The binder covers a patch of thioredoxin, from Mycoplasmatota, that runs from the active-site cysteine region along the adjoining helix and across to a nearby loop and the start of another helix. The patch mixes nonpolar side chains with charged ones.

Target: MNKNDNLNLRLIDFYAEWCGPCKVVAKMLEEISGQLTDVVFEKMNVDEDRDSVKNLGITSIPTVILFKNGVEVGRKVGFVFKDVLIAWINDFRN

Starting design, an 85-residue minibinder: PSELEEKAYRRVYRLLRKRGVENEELAEEIFYVLVDLMEDGDSEEIVRQVAREMLKAYGVDESLIDDLAEEIIDVVRDMVEELLQ

Computed backbone of the complex, before any changes:
Amino acid sequence: MNKNDNLNLRLIDFYAEWCGPCKVVAKMLEEISGQLTDVVFEKMNVDEDRDSVKNLGITSIPTVILFKNGVEVGRKVGFVFKDVLIAWINDFRN
Amino acid sequence: PSELEEKAYRRVYRLLRKRGVENEELAEEIFYVLVDLMEDGDSEEIVRQVAREMLKAYGVDESLIDDLAEEIIDVVRDMVEELLQ
């Protein structure tokens, strides 16, 4: 397994404290992170980094963005169920 | 799960099924998400927001979401309040 397979897969969960559905997605991702240990999971509070939100074109939350080798390969906008998230992430893990 | 939780889950599932939502895993997920929110003491506004978004994400027709969300919330709230006695 080399650096360009699953070791460079990074998922960022964009959220805010006022966002109810964001809490649910964050908990789902925490559970998934315990199962998919080769993926780096990160969270970004949109109220604390407005530059990143603007640069990535994020206009609603929750938004989950998946990066492979530093390049965005996909995103999910809005609430998404746990099974859909797992299947989506697995499409890029090989 | 307790007999009380099982009864409440089945009522939630029947409410969803009545509206054409025939996926037990999704019904279970909606049920336990709302239970967790209520046990954590989240506001009624947050609980309602989540219920609506989960139903929307499943594809429930927009015209039905408000009534269905309130019915599900009522069932879960009654169960949670009874468990905390």
């Amino acid at each position: 397994m080399n650096k360009n397979d699953n070791l460079n897969l990074r998922l960022i969960d964009f959220y805010a404290e006022w966002c109810g559905p964001c809490k649910v997605v964050a908990k789902m991702l925490e559970e998934i992170s315990g199962q998919l240990t080769d993926v780096v999971f990160e969270k970004m509070n949109v109220d604390e980094d407005r530059d990143s939100v603007k640069n990535l074109g994020i206009t609603s939350i929750p938004t989950v963005i998946l990066f492979k080798n530093g390049v965005e390969v996909g995103r999910k906008v809005g609430f998404v169920f746990k099974d859909v998230l797992i299947a989506w992430i697995n499409d890029f893990r090989n | 799960p307790s007999e009380l939780e099982e009864k409440a889950y089945r009522r939630v599932y029947r409410l969803l099924r009545k509206r054409g939502v025939e996926n037990e895993e999704l019904a279970e997920e909606i049920f336990y998400v709302l239970v967790d929110l209520m046990e954590d003491g989240d506001s009624e506004e947050i609980v309602r927001q989540v219920a609506r978004e989960m139903l929307k994400a499943y594809g429930v027709d927009e015209s039905l979401i408000d009534d269905l969300a309130e019915e599900i919330i009522d069932v879960v709230r009654d169960m949670v309040e009874e468990l905390l006695q």

The binder meets this surface with its second and third helices and the loop between them. All structures and outcomes here are computed, not measured. Each variant is compared with the parent, the best design so far.

Problem: Is the D36T, I46V variant a stronger binder than the parent, or a weaker one?

Solution: Weaker, by prediction. Binder Asp36, in helix 2, forms a salt bridge with target Lys27, while Ile46, in helix 3, only grazes target Gly20. The variant has no reliable pose. Losing the charge is a plausible cause, but the two mutations are not separated here.

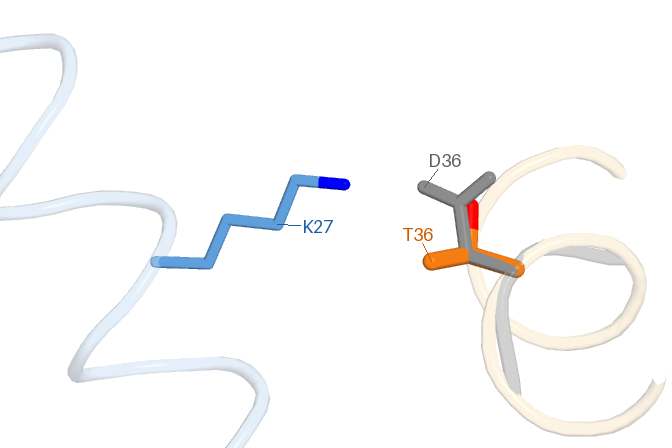
D36T laid onto the parent's pose near Lys27, with the old side chain gray, the new one orange and target residues blue. Here and below, any dashes link polar atoms that lie close in one sampled model; the discussion ignores those that don't recur across predictions.

Problem: Does M54A hurt or help binding?

Solution: Neither, in the model. Met54, in helix 3, rests against target Phe79 and Phe81, and alanine still touches both, so a long side chain seems unnecessary. Binder Glu29 also comes near the like-charged target Asp83. The parent stays.

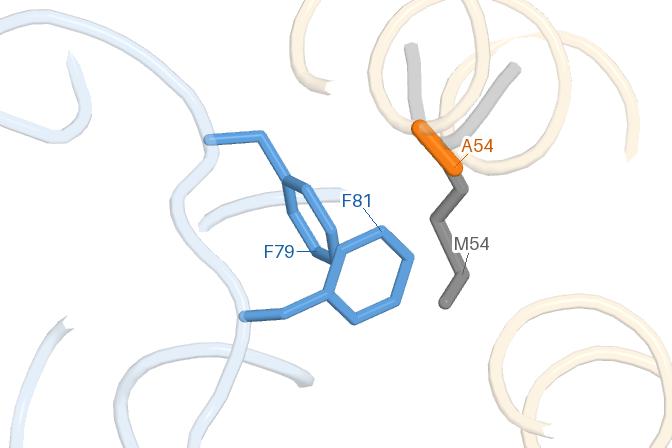
M54A beside target Phe79 and Phe81.

Problem: Do Q49Y and E53K make the binder stick better?

Solution: No, predicted binding worsens. Both helix 3 residues lie against target Pro21, and Gln49 also hydrogen-bonds to the backbone of target Gly20. The variant cannot be placed with confidence, and either mutation could be responsible.

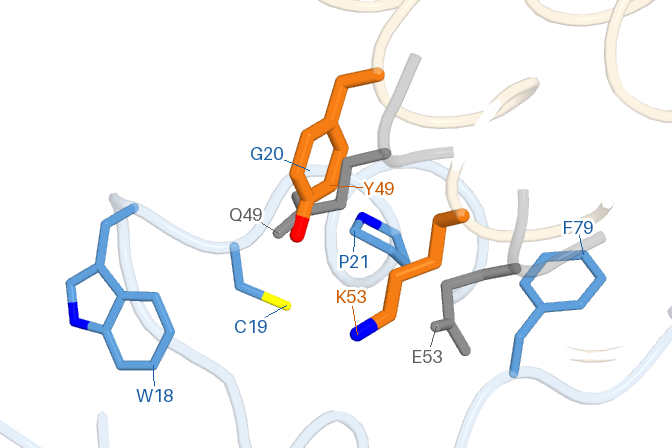
Q49Y and E53K near target Trp18, Gly20, Pro21 and Phe79.

Problem: Should M54Q be avoided?

Solution: Yes, predicted binding drops, and no dependable pose emerges. Glutamine is close to methionine in size, but it would bring a polar amide to target Phe79 and Phe81. Since alanine is tolerated, polarity is the likelier problem.

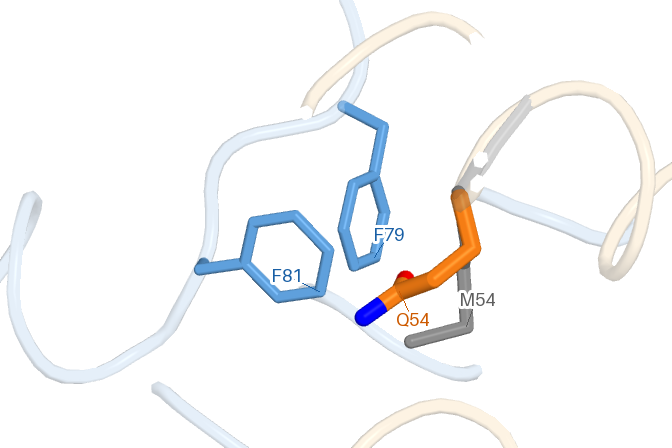
M54Q laid onto the parent's pose beside target Phe79 and Phe81.

Problem: Is V33I worth making?

Solution: Probably, yes. A gain in binding is predicted. Valine and isoleucine at this helix 2 position both contact target Val24, and the extra carbon may fill that nonpolar spot more snugly. V33I is carried forward.

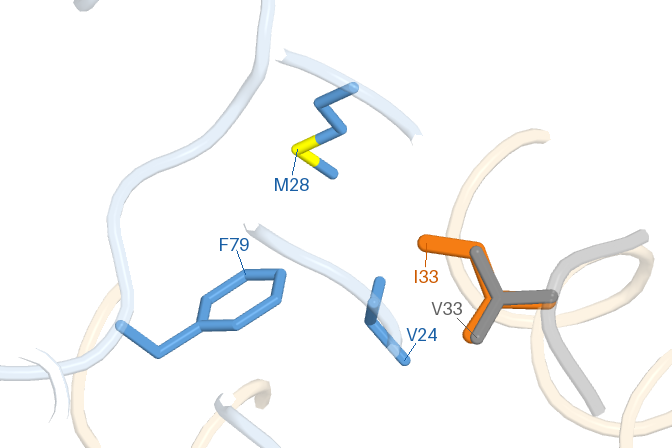
V33I with target Val24, Met28 and Phe79.

Problem: What does E53G do to affinity?

Solution: It sharply reduces predicted affinity, leaving no trustworthy pose. Glycine removes the side chain that leans on target Pro21, and its flexibility may also destabilize helix 3.

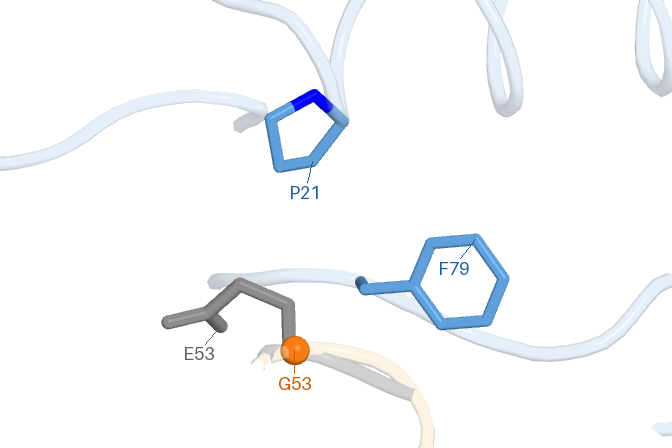
E53G laid onto the parent's pose near target Pro21 and Phe79.

Problem: Is the E29A variant stronger or weaker than the parent?

Solution: Weaker, as modelled. Glu29, in helix 2, lies against target Phe81, which alanine hardly reaches. Binder Ile30 loses its contact with that ring too, and binder Glu25 ends up near the like-charged target Asp83. Glutamate's carbon stem apparently provides useful packing.

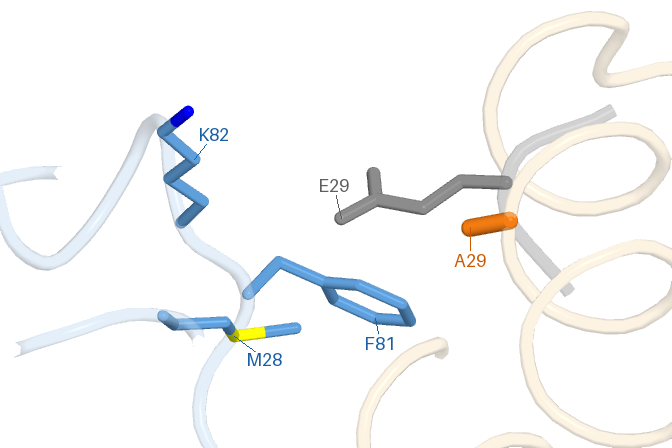
E29A with target Met28, Phe81 and Lys82.

Problem: Does E53R hurt or help?

Solution: It is predicted to hurt badly. Glutamate's contact with target Pro21 gives way to an uncertain pose. Arginine may be too bulky here, or its positive charge may be unwelcome.

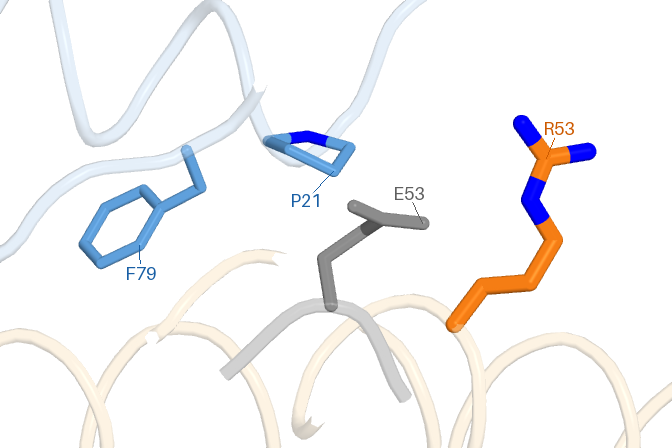
E53R near target Pro21 and Phe79.

Problem: Does D42G improve the binder's grip?

Solution: No, computed binding is far worse. Asp42, in the loop between helices 2 and 3, forms a salt bridge with target Lys23. Glycine cannot do that and may loosen the loop, which could explain why no convincing pose appears.

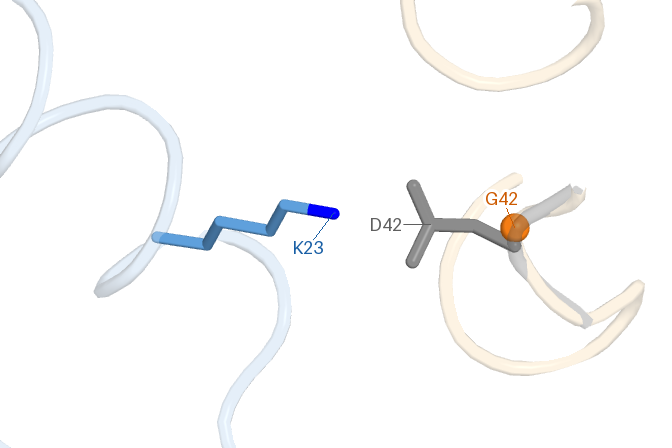
D42G laid onto the parent's pose near target Lys23.

Problem: Is D36S one to avoid?

Solution: Yes, binding is expected to drop, and the pose becomes unreliable. Serine is polar but uncharged, so it cannot replace the salt bridge to target Lys27. Changing Asp36 is thus costly even without I46V.

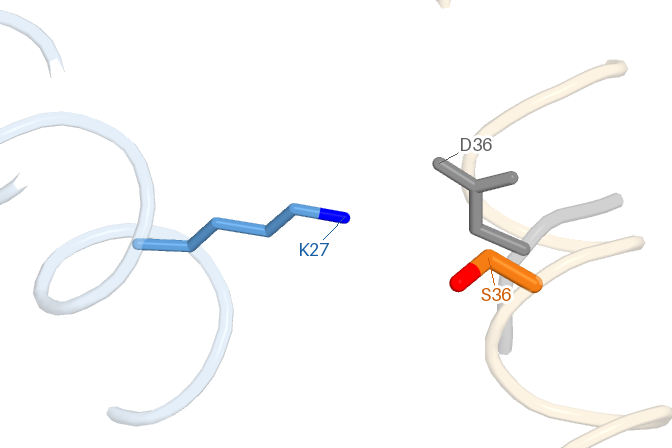
D36S near target Lys27.

Problem: Are E53D and A57R worth making together?

Solution: Probably not; predicted binding falls steeply, with no clear pose. In the parent's helix 3, Glu53 touches target Pro21 and Ala57 sits against target Phe79 and Phe81. Aspartate suits helices poorly and arginine could crowd the rings, but the blame cannot be divided.

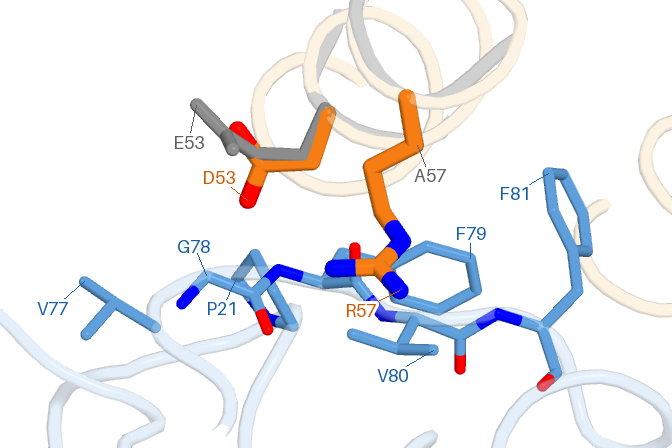
A57R and E53D laid onto the parent's pose near target Pro21, Phe79 and Phe81.

Problem: How does D36Q affect affinity?

Solution: It greatly lowers predicted affinity, and the model finds no dependable pose. Glutamine can form hydrogen bonds but has no charge to pair with target Lys27, which again suggests that the acid matters. The contacts do not explain why it fares worse than serine.

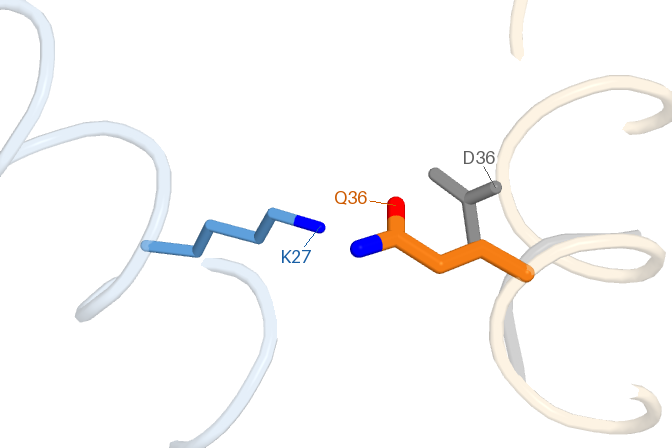
D36Q laid onto the parent's pose near target Lys27.

Problem: Do E29D and D42S give a stronger binder or a weaker one?

Solution: A much weaker one, by prediction, with its placement uncertain. One mutation shortens the side chain against target Phe81, and the other removes the acid paired with target Lys23. Both positions have already proved sensitive, so either could contribute.

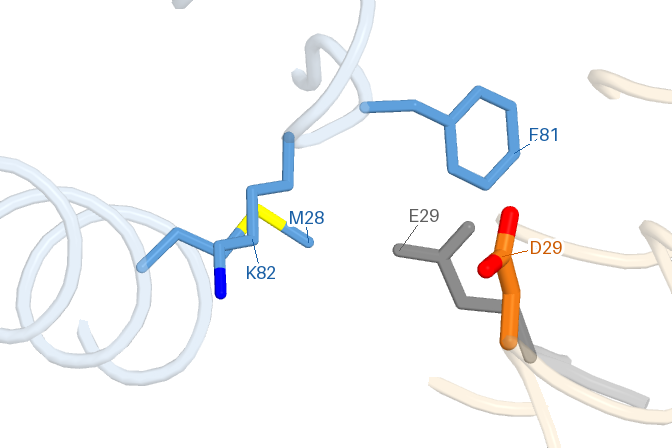
E29D with target Met28, Phe81 and Lys82.

Problem: Does E29Y hurt or help?

Solution: It hurts, in the model. Tyrosine keeps glutamate's contact with target Phe81, but binder Ile30 loses its own, and the salt bridge to target Lys27 passes from binder Asp36 to Asp40. The large ring may nudge helix 2 out of position.

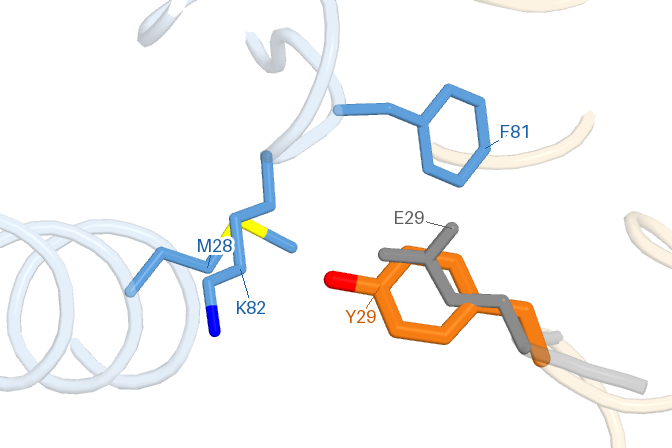
E29Y with target Met28, Phe81 and Lys82.

Problem: Does L26R make the binder stick better?

Solution: Yes, predicted binding improves. Leu26, in helix 2, contacts target Phe81, and arginine keeps that contact while adding a salt bridge to target Asp83. Its long stem and charged tip seem well suited to a ring with an acid nearby. Binder Leu37 also gains contact with target Val24, though binder Glu29 now sits near the like-charged Asp83. L26R joins the parent.

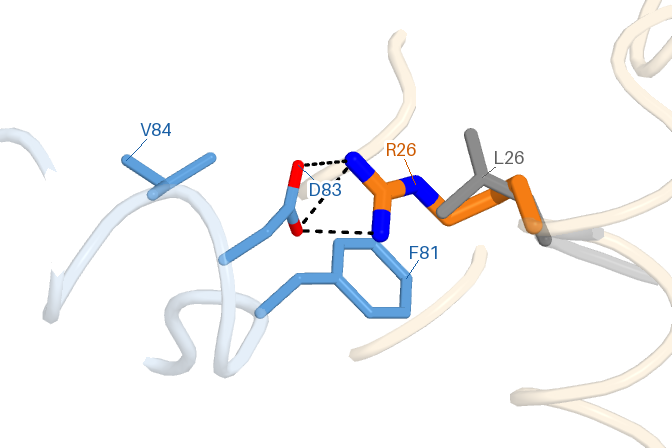
L26R with target Phe81, Asp83 and Val84.

Problem: Should E53A be avoided?

Solution: No, it boosts predicted binding. Glutamate touches target Pro21, whereas alanine touches both Pro21 and Phe79. A small nonpolar group may let helix 3 settle closer, without the flexibility of glycine or the bulk of arginine. E53A is kept.

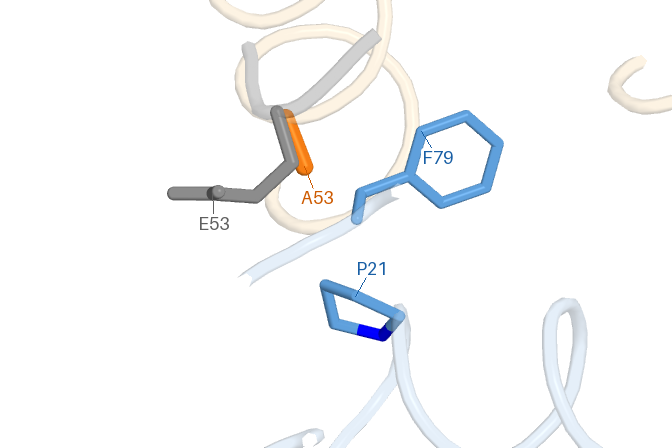
E53A with target Pro21 and Phe79.

Problem: Are E6K and Y58A worth making?

Solution: Probably, yes; the pair is predicted to strengthen binding. Position 6, in helix 1, makes no lasting target contact as either residue. In helix 3, Tyr58 only brushes target Phe81 in this parent, while alanine packs against it. Less bulk may allow a closer fit, but neither mutation is tested alone. Both are carried forward.

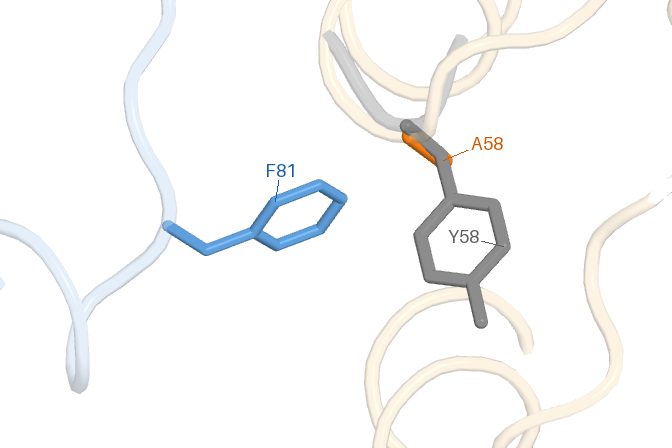
Y58A beside target Phe81.

Problem: What does M54L do to affinity?

Solution: It leaves predicted affinity about where it was. Leucine contacts target Phe79 and Phe81 just as methionine does, fitting the idea that nonpolar character matters more here than size. Met54 stays.

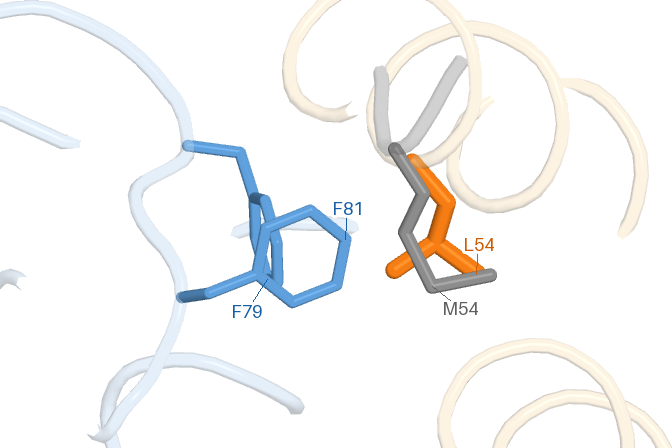
M54L beside target Phe79 and Phe81.

Problem: Is the A58M variant stronger or weaker than the parent?

Solution: Neither; it is predicted to bind about equally. Methionine touches target Phe81 as alanine does, while binder Ala57 loses contact with target Phe79. The longer side chain brings no evident benefit, so Ala58 stays.

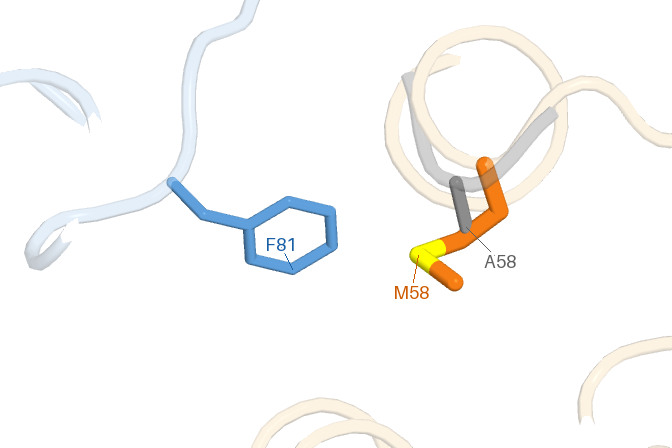
A58M beside target Phe81.

The best design overall carries E6K, L26R, V33I, E53A and Y58A. It is predicted to bind far better than the starting design, and its interface is modelled with confidence.

Final design: PSELEKKAYRRVYRLLRKRGVENEERAEEIFYILVDLMEDGDSEEIVRQVARAMLKAAGVDESLIDDLAEEIIDVVRDMVEELLQ

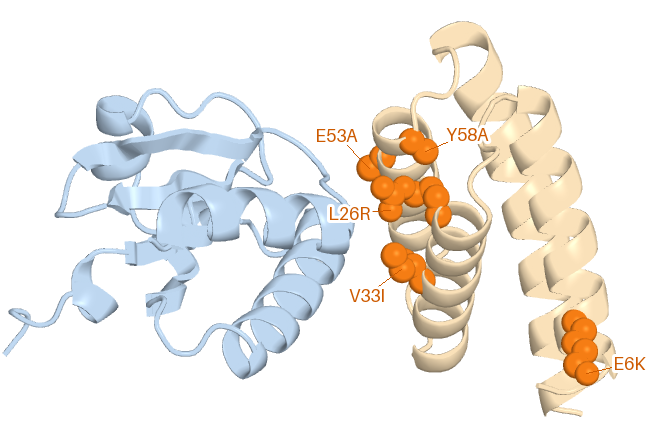
The final complex, with the target pale blue, the binder pale orange and side chains that differ from the start shown as orange spheres.

The predictions favor a closely fitted nonpolar core flanked by complementary charges. Binder Asp36 and Asp42 pair with target Lys27 and Lys23, and every variant that replaces either acid fares worse. Binder Arg26 supplies a positive partner for target Asp83 while also lying against Phe81.

In helix 2, the models prefer isoleucine to valine at position 33, against target Val24, and glutamate to alanine or tyrosine at position 29, where it joins Ile30 against target Phe81. In helix 3, Ile46, Gln49 and Val50 cover the target's Gly20 and Pro21 region, with Gln49 making a backbone hydrogen bond, though none of these is tested alone. Toward target Pro21, Phe79 and Phe81, the favored design presents alanines at 53, 57 and 58. Methionine also serves at 58, and alanine, leucine or methionine at 54.

The predictions argue against neutralizing Asp36 or Asp42, placing glycine or arginine at 53, or putting a polar amide at 54 against the target's two phenylalanines.